# Mutating a nanobody against the sulfur relay protein TusB/DsrH

The target is the sulfur relay protein TusB/DsrH from Pasteurellaceae.

Target sequence: MLYTLSKAQYDKQELTTLLAQLQPTDALLLWQDGVLQAVKNPQLFTNRENVVALAQDLQARNLTTTVKTISLEQAVKLTEAFYPQMSL

Starting nanobody, numbered sequentially rather than by an antibody scheme: EVQLVESGGGLVQPGGSLRLSCAASGFTLEDKIVSWVRQAPGKGLEWIGRIIFYIIITYNPSLKSLVTISRDNSKNTLYLQMNSLRAEDTATYYCATEKGARRDEFDFDYWGQGTTVTVSS

Backbone model:
Amino acid sequence: MLYTLSKAQYDKQELTTLLAQLQPTDALLLWQDGVLQAVKNPQLFTNRENVVALAQDLQARNLTTTVKTISLEQAVKLTEAFYPQMSL
Amino acid sequence: EVQLVESGGGLVQPGGSLRLSCAASGFTLEDKIVSWVRQAPGKGLEWIGRIIFYIIITYNPSLKSLVTISRDNSKNTLYLQMNSLRAEDTATYYCATEKGARRDEFDFDYWGQGTTVTVSS
Repeated sequence: MLYTLSKAQYDKQELTTLLAQLQPTDALLLWQDGVLQAVKNPQLFTNRENVVALAQDLQARNLTTTVKTISLEQAVKLTEAFYPQMSL
Repeated sequence: EVQLVESGGGLVQPGGSLRLSCAASGFTLEDKIVSWVRQAPGKGLEWIGRIIFYIIITYNPSLKSLVTISRDNSKNTLYLQMNSLRAEDTATYYCATEKGARRDEFDFDYWGQGTTVTVSS
């Protein structure tokens, strides 16, 4: 399953619950305003091999992170490959 | 023609290490989802880990501390490094492509012939 986070604000407990349920075969994509979560809650997302952030959305907001970044082309490949998907 | 060829299997003592190779031809590893899978004698398939378009590498949690998946793009080759091997790691090891990244269900389409690892005390 691919989870996408696009909002600037989430309940931290909701994020913790999502990450606890994340299976090894799942992935989490931070994009749009969702990239703020990599900066606001870095301890939740770093050192997770199946969590990625869209580089162009970080750059557009002048943000840096230790979360692995991907290009738009790579994000398109992920959204085409994963089934099912859930936007949060 | 899509082809996957595993190599590097053999006999190893308990506690030893081994690196397996999966050479791909007829496609670029960057454009596929590729998994390492093993089958111990008399048992079902066990998923080890996968690489998704060079973007994401994920592992079976029970094996994560023992294995590392890597790649060499110039050789179009995927690797499985295994450490601290035990007798229960005796199996035939395969690499296989997946049609998509599905939850709780693997949709393998192309398989290698496998390479056998024997861990003997």

Every structure and binding outcome here comes from computation, and none is measured.

## CDR2 and the neighbouring loops

The first mutant is I56K/A101M. The binder's I56, in CDR2, rests against target A27, N50, V52 and L78. Its A101, in CDR3, touches target F82 and pairs backbone to backbone with A81 and Y83. On the matter of I56K/A101M, predicted binding suffers, and no reliable complex emerges. A charge in a mostly nonpolar patch is a plausible cause, though the methionine may share the blame. The starting design remains the template, the best design so far on which each mutant is built.

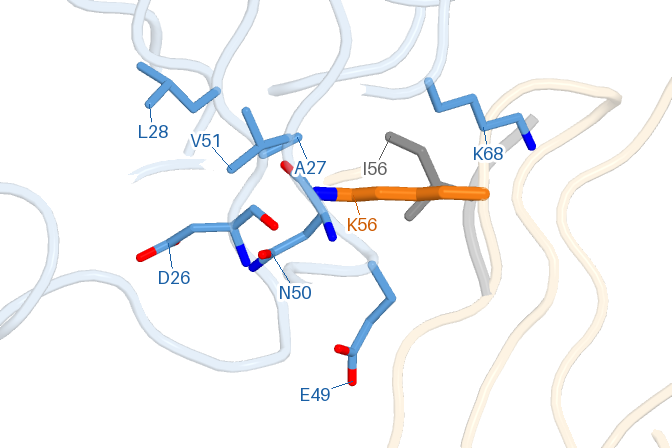
I56K is laid onto the earlier design's pose, with the old side chain gray, the new one orange and target residues, including A27, N50 and V51, blue. Only one of the repeated predictions is pictured each time, with dashes for its possible hydrogen bonds; the text counts only contacts that most of the models share.

T58N changes a CDR2 threonine that only grazes target P24 and N50. If T58N is made, binding is predicted to be far better. The asparagine hydrogen-bonds to the backbone of target P24 and D26 and lies against P24 and T25, while binder R50 and R103 each gain a hydrogen bond with T25. The longer amide probably reaches main-chain groups that threonine cannot. This mutant becomes the template.

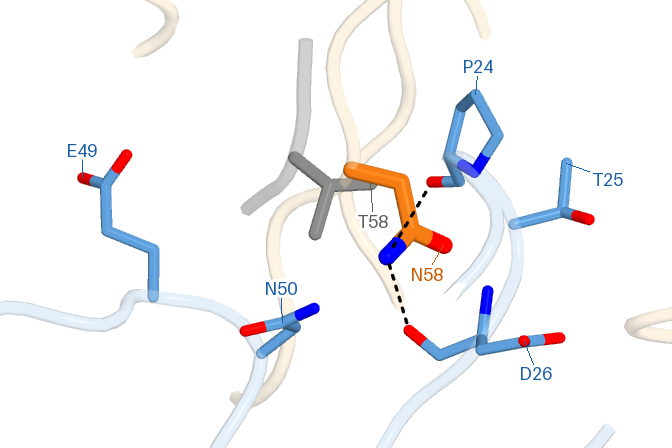
T58N is shown beside target P24, T25 and D26.

D31N/R50K alters CDR1's D31, which forms a salt bridge with target K77, and CDR2's R50, which touches target T25 and hydrogen-bonds to its backbone. For this pair, the predicted consequence is that binding worsens sharply. The mutant cannot be placed on the target with confidence. Neutralizing the aspartate and removing the guanidinium group could each cost a polar anchor, and neither mutation is kept.

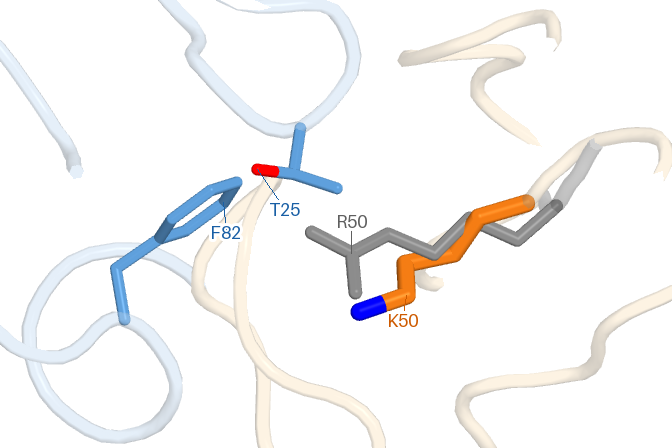
R50K is laid onto the earlier design's pose near target T25 and F82.

I52W/I56T replaces two CDR2 isoleucines: I52, which leans on target F82, and I56, which covers the patch around target A27 and L78. All told, the I52W/I56T mutant is predicted to bind much more weakly, and its position on the target is uncertain. Tryptophan may be too bulky or threonine too polar, but the pair does not separate these effects.

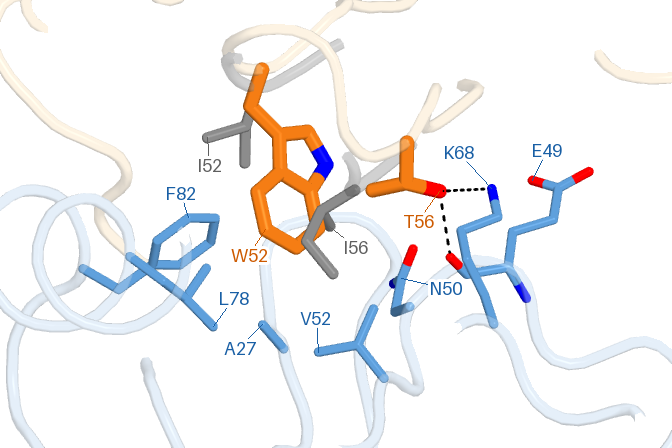
I52W and I56T appear with target A27, V52, L78 and F82.

A101V enlarges the CDR3 alanine that sits on target F82 and shares main-chain hydrogen bonds with A81 and Y83. With A101V, modelled binding suffers. Valine preserves those contacts, but binder R103 loses its backbone hydrogen bond to target T25 and a salt bridge with D26. The extra bulk may nudge the loop, so that the cost appears two residues away. The template keeps alanine.

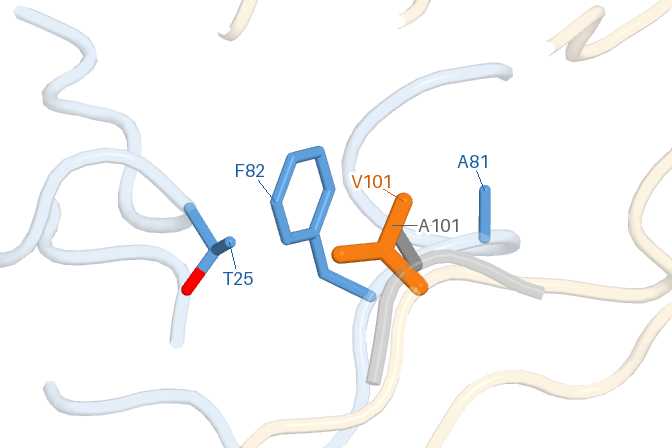
A101V is shown with target T25, A81 and F82.

## CDR2 along the target's helix and loops

F53V removes a CDR2 ring that lies across the target's helical K77, L78 and A81. If F53V is made, binding is expected to be far poorer. Valine reaches only K77. Binder I33 gains contact with target A81, but binder E30 loses a hydrogen bond to target K77, I55 leaves target L78, and I57 loses its backbone pairing with target E49. The broad ring seems to seat its neighbours as well as cover the helix.

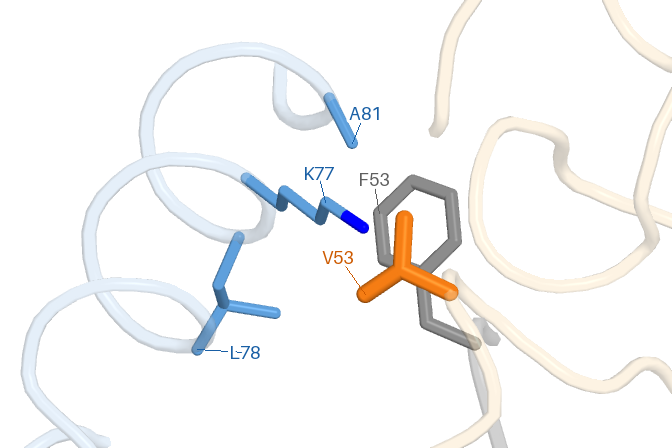
F53V faces target K77, L78 and A81.

Y59D replaces a CDR2 tyrosine that hydrogen-bonds to target E49. The computed consequence is that binding worsens greatly, with no dependable arrangement of the two proteins. Aspartate is shorter and cannot normally donate that bond, and its negative charge would probably repel the glutamate.

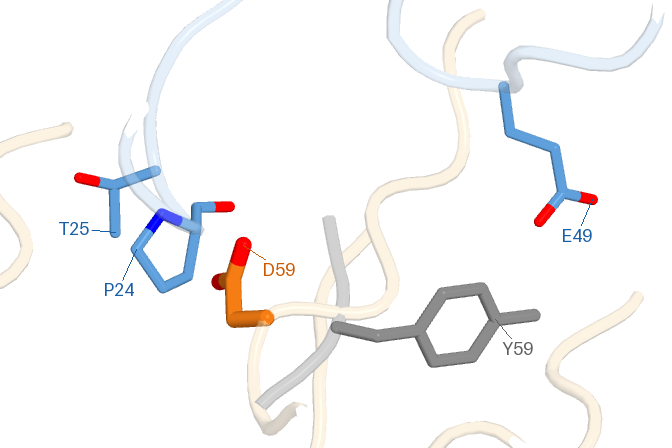
Y59D is laid onto the earlier design's pose beside target P24, T25 and E49.

R50F/I55T changes the binder's arginine at target T25 together with its I55, which touches target Q74 and L78 and bonds to K68 through its own backbone. Overall, this mutant is predicted to bind far more weakly. There is no trustworthy complex to inspect, but chemistry offers two explanations: phenylalanine cannot supply arginine's hydrogen bond, and threonine gives target L78 less nonpolar surface.

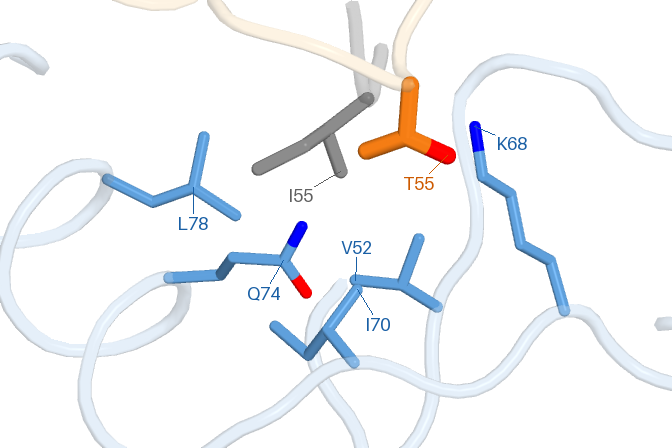
I55T is laid onto the earlier design's pose among target K68, Q74 and L78.

I56V trims one carbon from the binder side chain that meets target A27, N50, V52 and L78. As for I56V, predicted binding is essentially unaffected. Valine loses target V52 and holds the rest, which suggests that this contact is dispensable when the side chain stays nonpolar and branched near the backbone. With nothing gained, the template still carries only T58N.

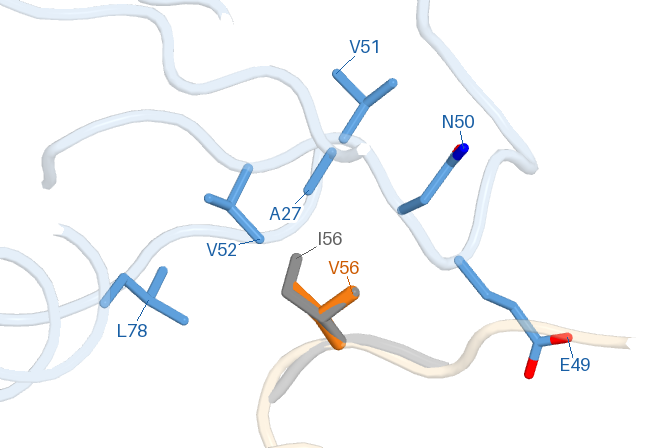
I56V is shown against target A27, N50, V52 and L78.

## Around target A81 and F82

I33V/Y54M alters CDR1's I33, which just brushes target A81, and CDR2's Y54, whose backbone hydrogen-bonds to target K68. If both are made, binding is predicted to be poorer. Binder V33 has no consistent partner on the target, and M54 only skims K68, without the bond. Since that bond comes from the main chain, a shift in the loop may be responsible, and either mutation could cause it.

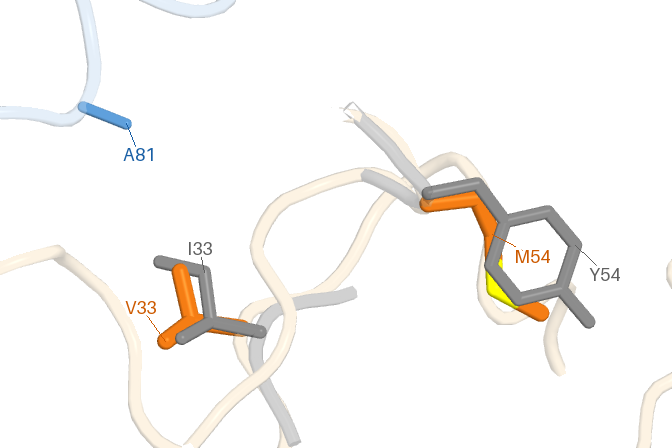
I33V and Y54M are drawn with target A81.

I52V/G100R shortens the CDR2 isoleucine on target F82 and adds a side chain to a CDR3 glycine that scarcely meets target A81. The predicted result is that binding improves. Binder V52 still touches F82, R100 hydrogen-bonds to the backbone of A81, and binder I56 now reaches F82 too. The new bond, a closer fit around the ring, or both could explain the gain. Both mutations join T58N in the template.

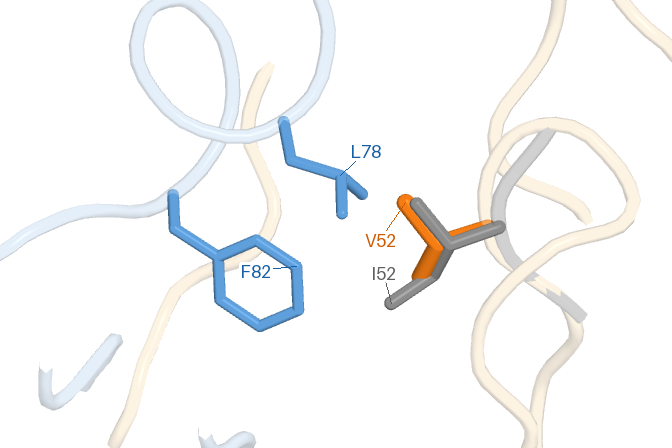
I52V is shown next to target L78 and F82.

## The target's T25 loop and K77 helix

R50S/F106T shrinks two binder residues that press on target T25: R50, which also bonds to its backbone, and CDR3's F106. All told, the R50S/F106T mutant is expected to bind much more weakly, and it finds no convincing position on the target. Two short side chains probably leave T25 poorly covered, though their separate effects are unknown.

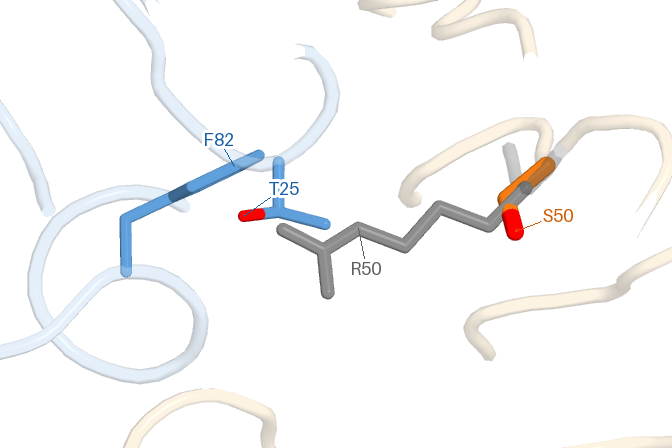
R50S appears with target T25 and F82.

F53V is now made in the updated template, where the ring again spans target K77, L78 and A81. In this setting, predicted binding suffers. Valine holds K77 and L78 but not A81. Binder I55 again leaves target L78, and binder R103 loses its backbone pairing with target Y83. The penalty is smaller than before, so its size appears to depend on the surrounding residues, but both backgrounds favor phenylalanine.

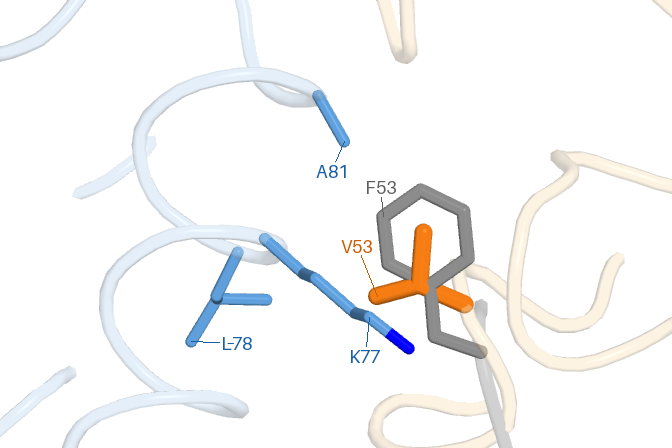
F53V is drawn beside target K77, L78 and A81.

R103E reverses the charge of a CDR3 arginine. That residue forms a salt bridge with target D26, hydrogen-bonds to Y3, touches M1 and Q23, and bonds through its backbone to T25 and Y83. If R103E is made, binding is predicted to be far poorer. Those interactions disappear, leaving glutamate against target P84 and close to the like-charged D26, and binder F106 comes off T25. Repulsion probably compounds the loss of arginine's reach and hydrogen-bond donors.

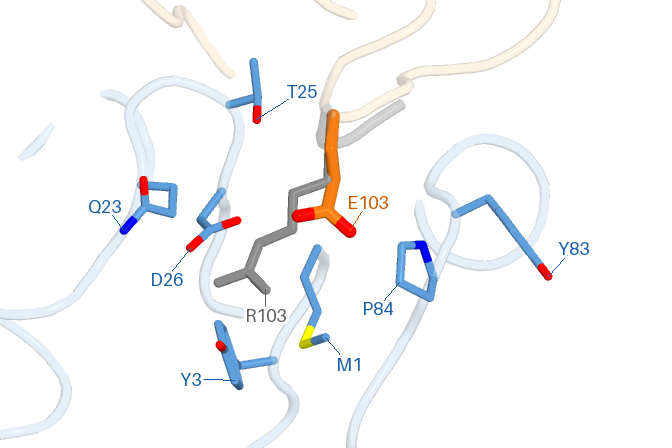
R103E is shown among target M1, Y3, D26, Y83 and P84.

R50K, this time alone, keeps the positive charge of the binder arginine that touches target T25 and bonds to its backbone. The modelled consequence is that binding worsens. Lysine still lies against T25 but makes no hydrogen bond. Charge alone therefore seems insufficient, and a need for the guanidinium group's geometry would also fit the paired mutants carrying lysine, phenylalanine or serine here.

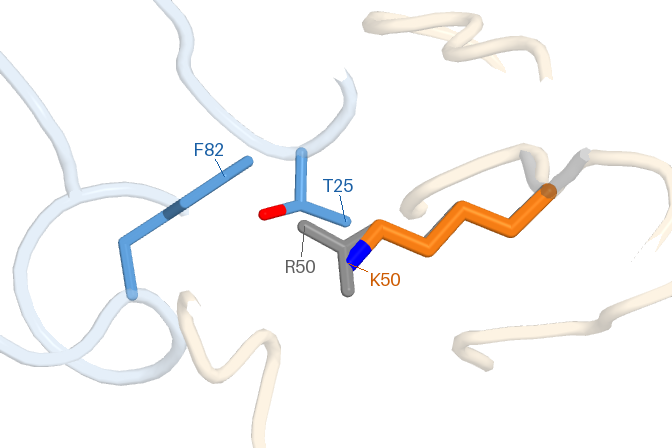
R50K is shown near target T25 and F82.

## The edge at target E49

E30V/I57P changes CDR1's E30, in only marginal contact with target K77, and CDR2's I57, which rests on target E49 and pairs with its backbone. Taken together, the mutations are predicted to weaken binding greatly. Binder V30 makes a backbone hydrogen bond to K77, but P57 touches E49 without the pairing, and binder F53 loses target L78. Proline has no backbone NH to donate, which makes it the likelier cause, although it is not tested alone.

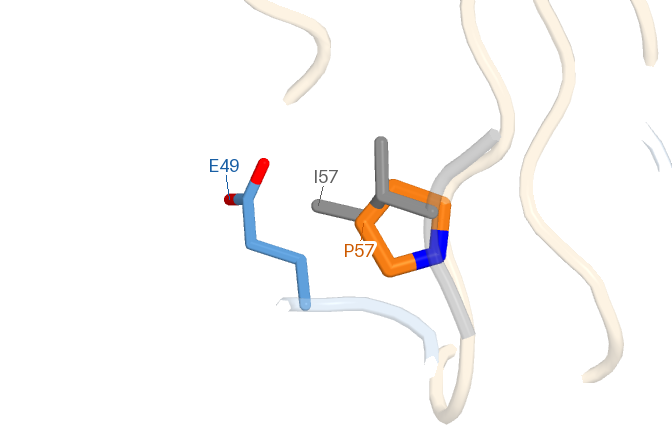
I57P is drawn with target E49.

I56L/F106R alters the binder's I56, which in this template contacts target A27, N50, V52, L78 and F82, and its F106, which rests on target T25. On the matter of I56L/F106R, predicted binding suffers badly. Leucine retains only N50 and F82, and arginine hardly reaches T25. Binder I57 loses its hold on target E49 and binder F53 leaves target L78, which a new salt bridge from binder K64 to E49 does not offset. Leucine's different branching may unseat CDR2, but losing the ring at 106 could matter too.

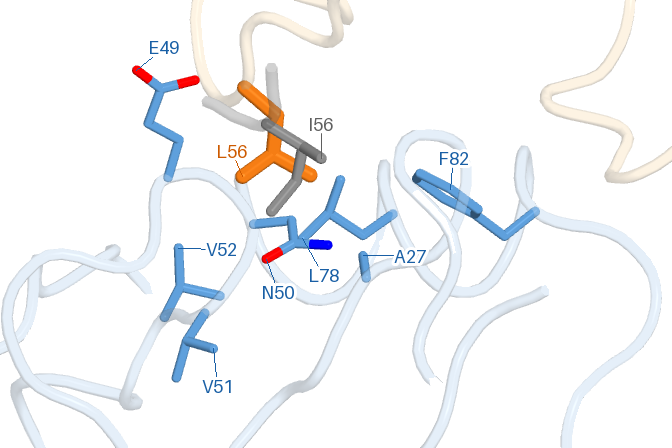
I56L is shown with target A27, N50, V52, L78 and F82.

## The whole interface

The best design is T58N/I52V/G100R. Its interface is modelled with confidence, and it is predicted to bind far better than the starting nanobody.

Final sequence: EVQLVESGGGLVQPGGSLRLSCAASGFTLEDKIVSWVRQAPGKGLEWIGRIVFYIIINYNPSLKSLVTISRDNSKNTLYLQMNSLRAEDTATYYCATEKRARRDEFDFDYWGQGTTVTVSS

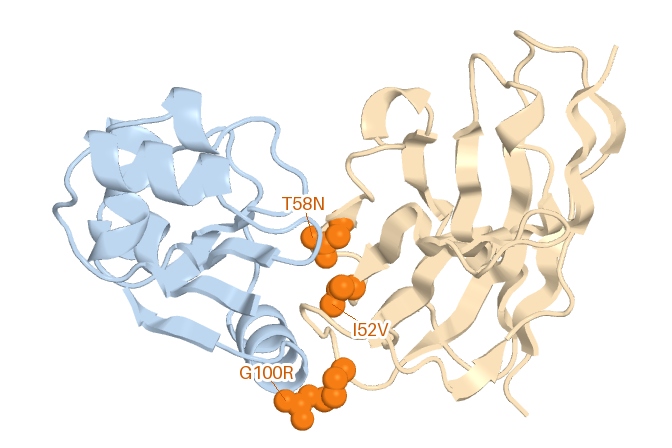
The whole final complex is shown with the target pale blue, the binder pale orange and the side chains that differ from the start as orange spheres.

At the target's P24–D26 loop, the predictions favor polar side chains with the reach and geometry to form hydrogen bonds. Asparagine at binder position 58 gives the clearest gain, arginine outperforms lysine at 50, and arginine at 103 complements target D26. Binder W47, P61 and F106 add packing around this loop, though none is tested alone. Nearby, tyrosine at binder 59 suits target E49.

On the nonpolar surface around target L78, A81 and F82, they favor phenylalanine at binder 53, isoleucine or valine at 56, and a small alanine at 101. Valine at binder 52 and arginine at 100 are supported only as a pair.

The predictions argue against acidic residues at binder 59 and 103, shrinking 53 to valine, and adding bulk at 101. With less certainty, because the evidence comes from paired mutations, they also disfavor polar residues at 56 and proline at 57. The favored designs preserve the backbone pairing of binder 57 with target E49, and of CDR3 with target A81 and Y83.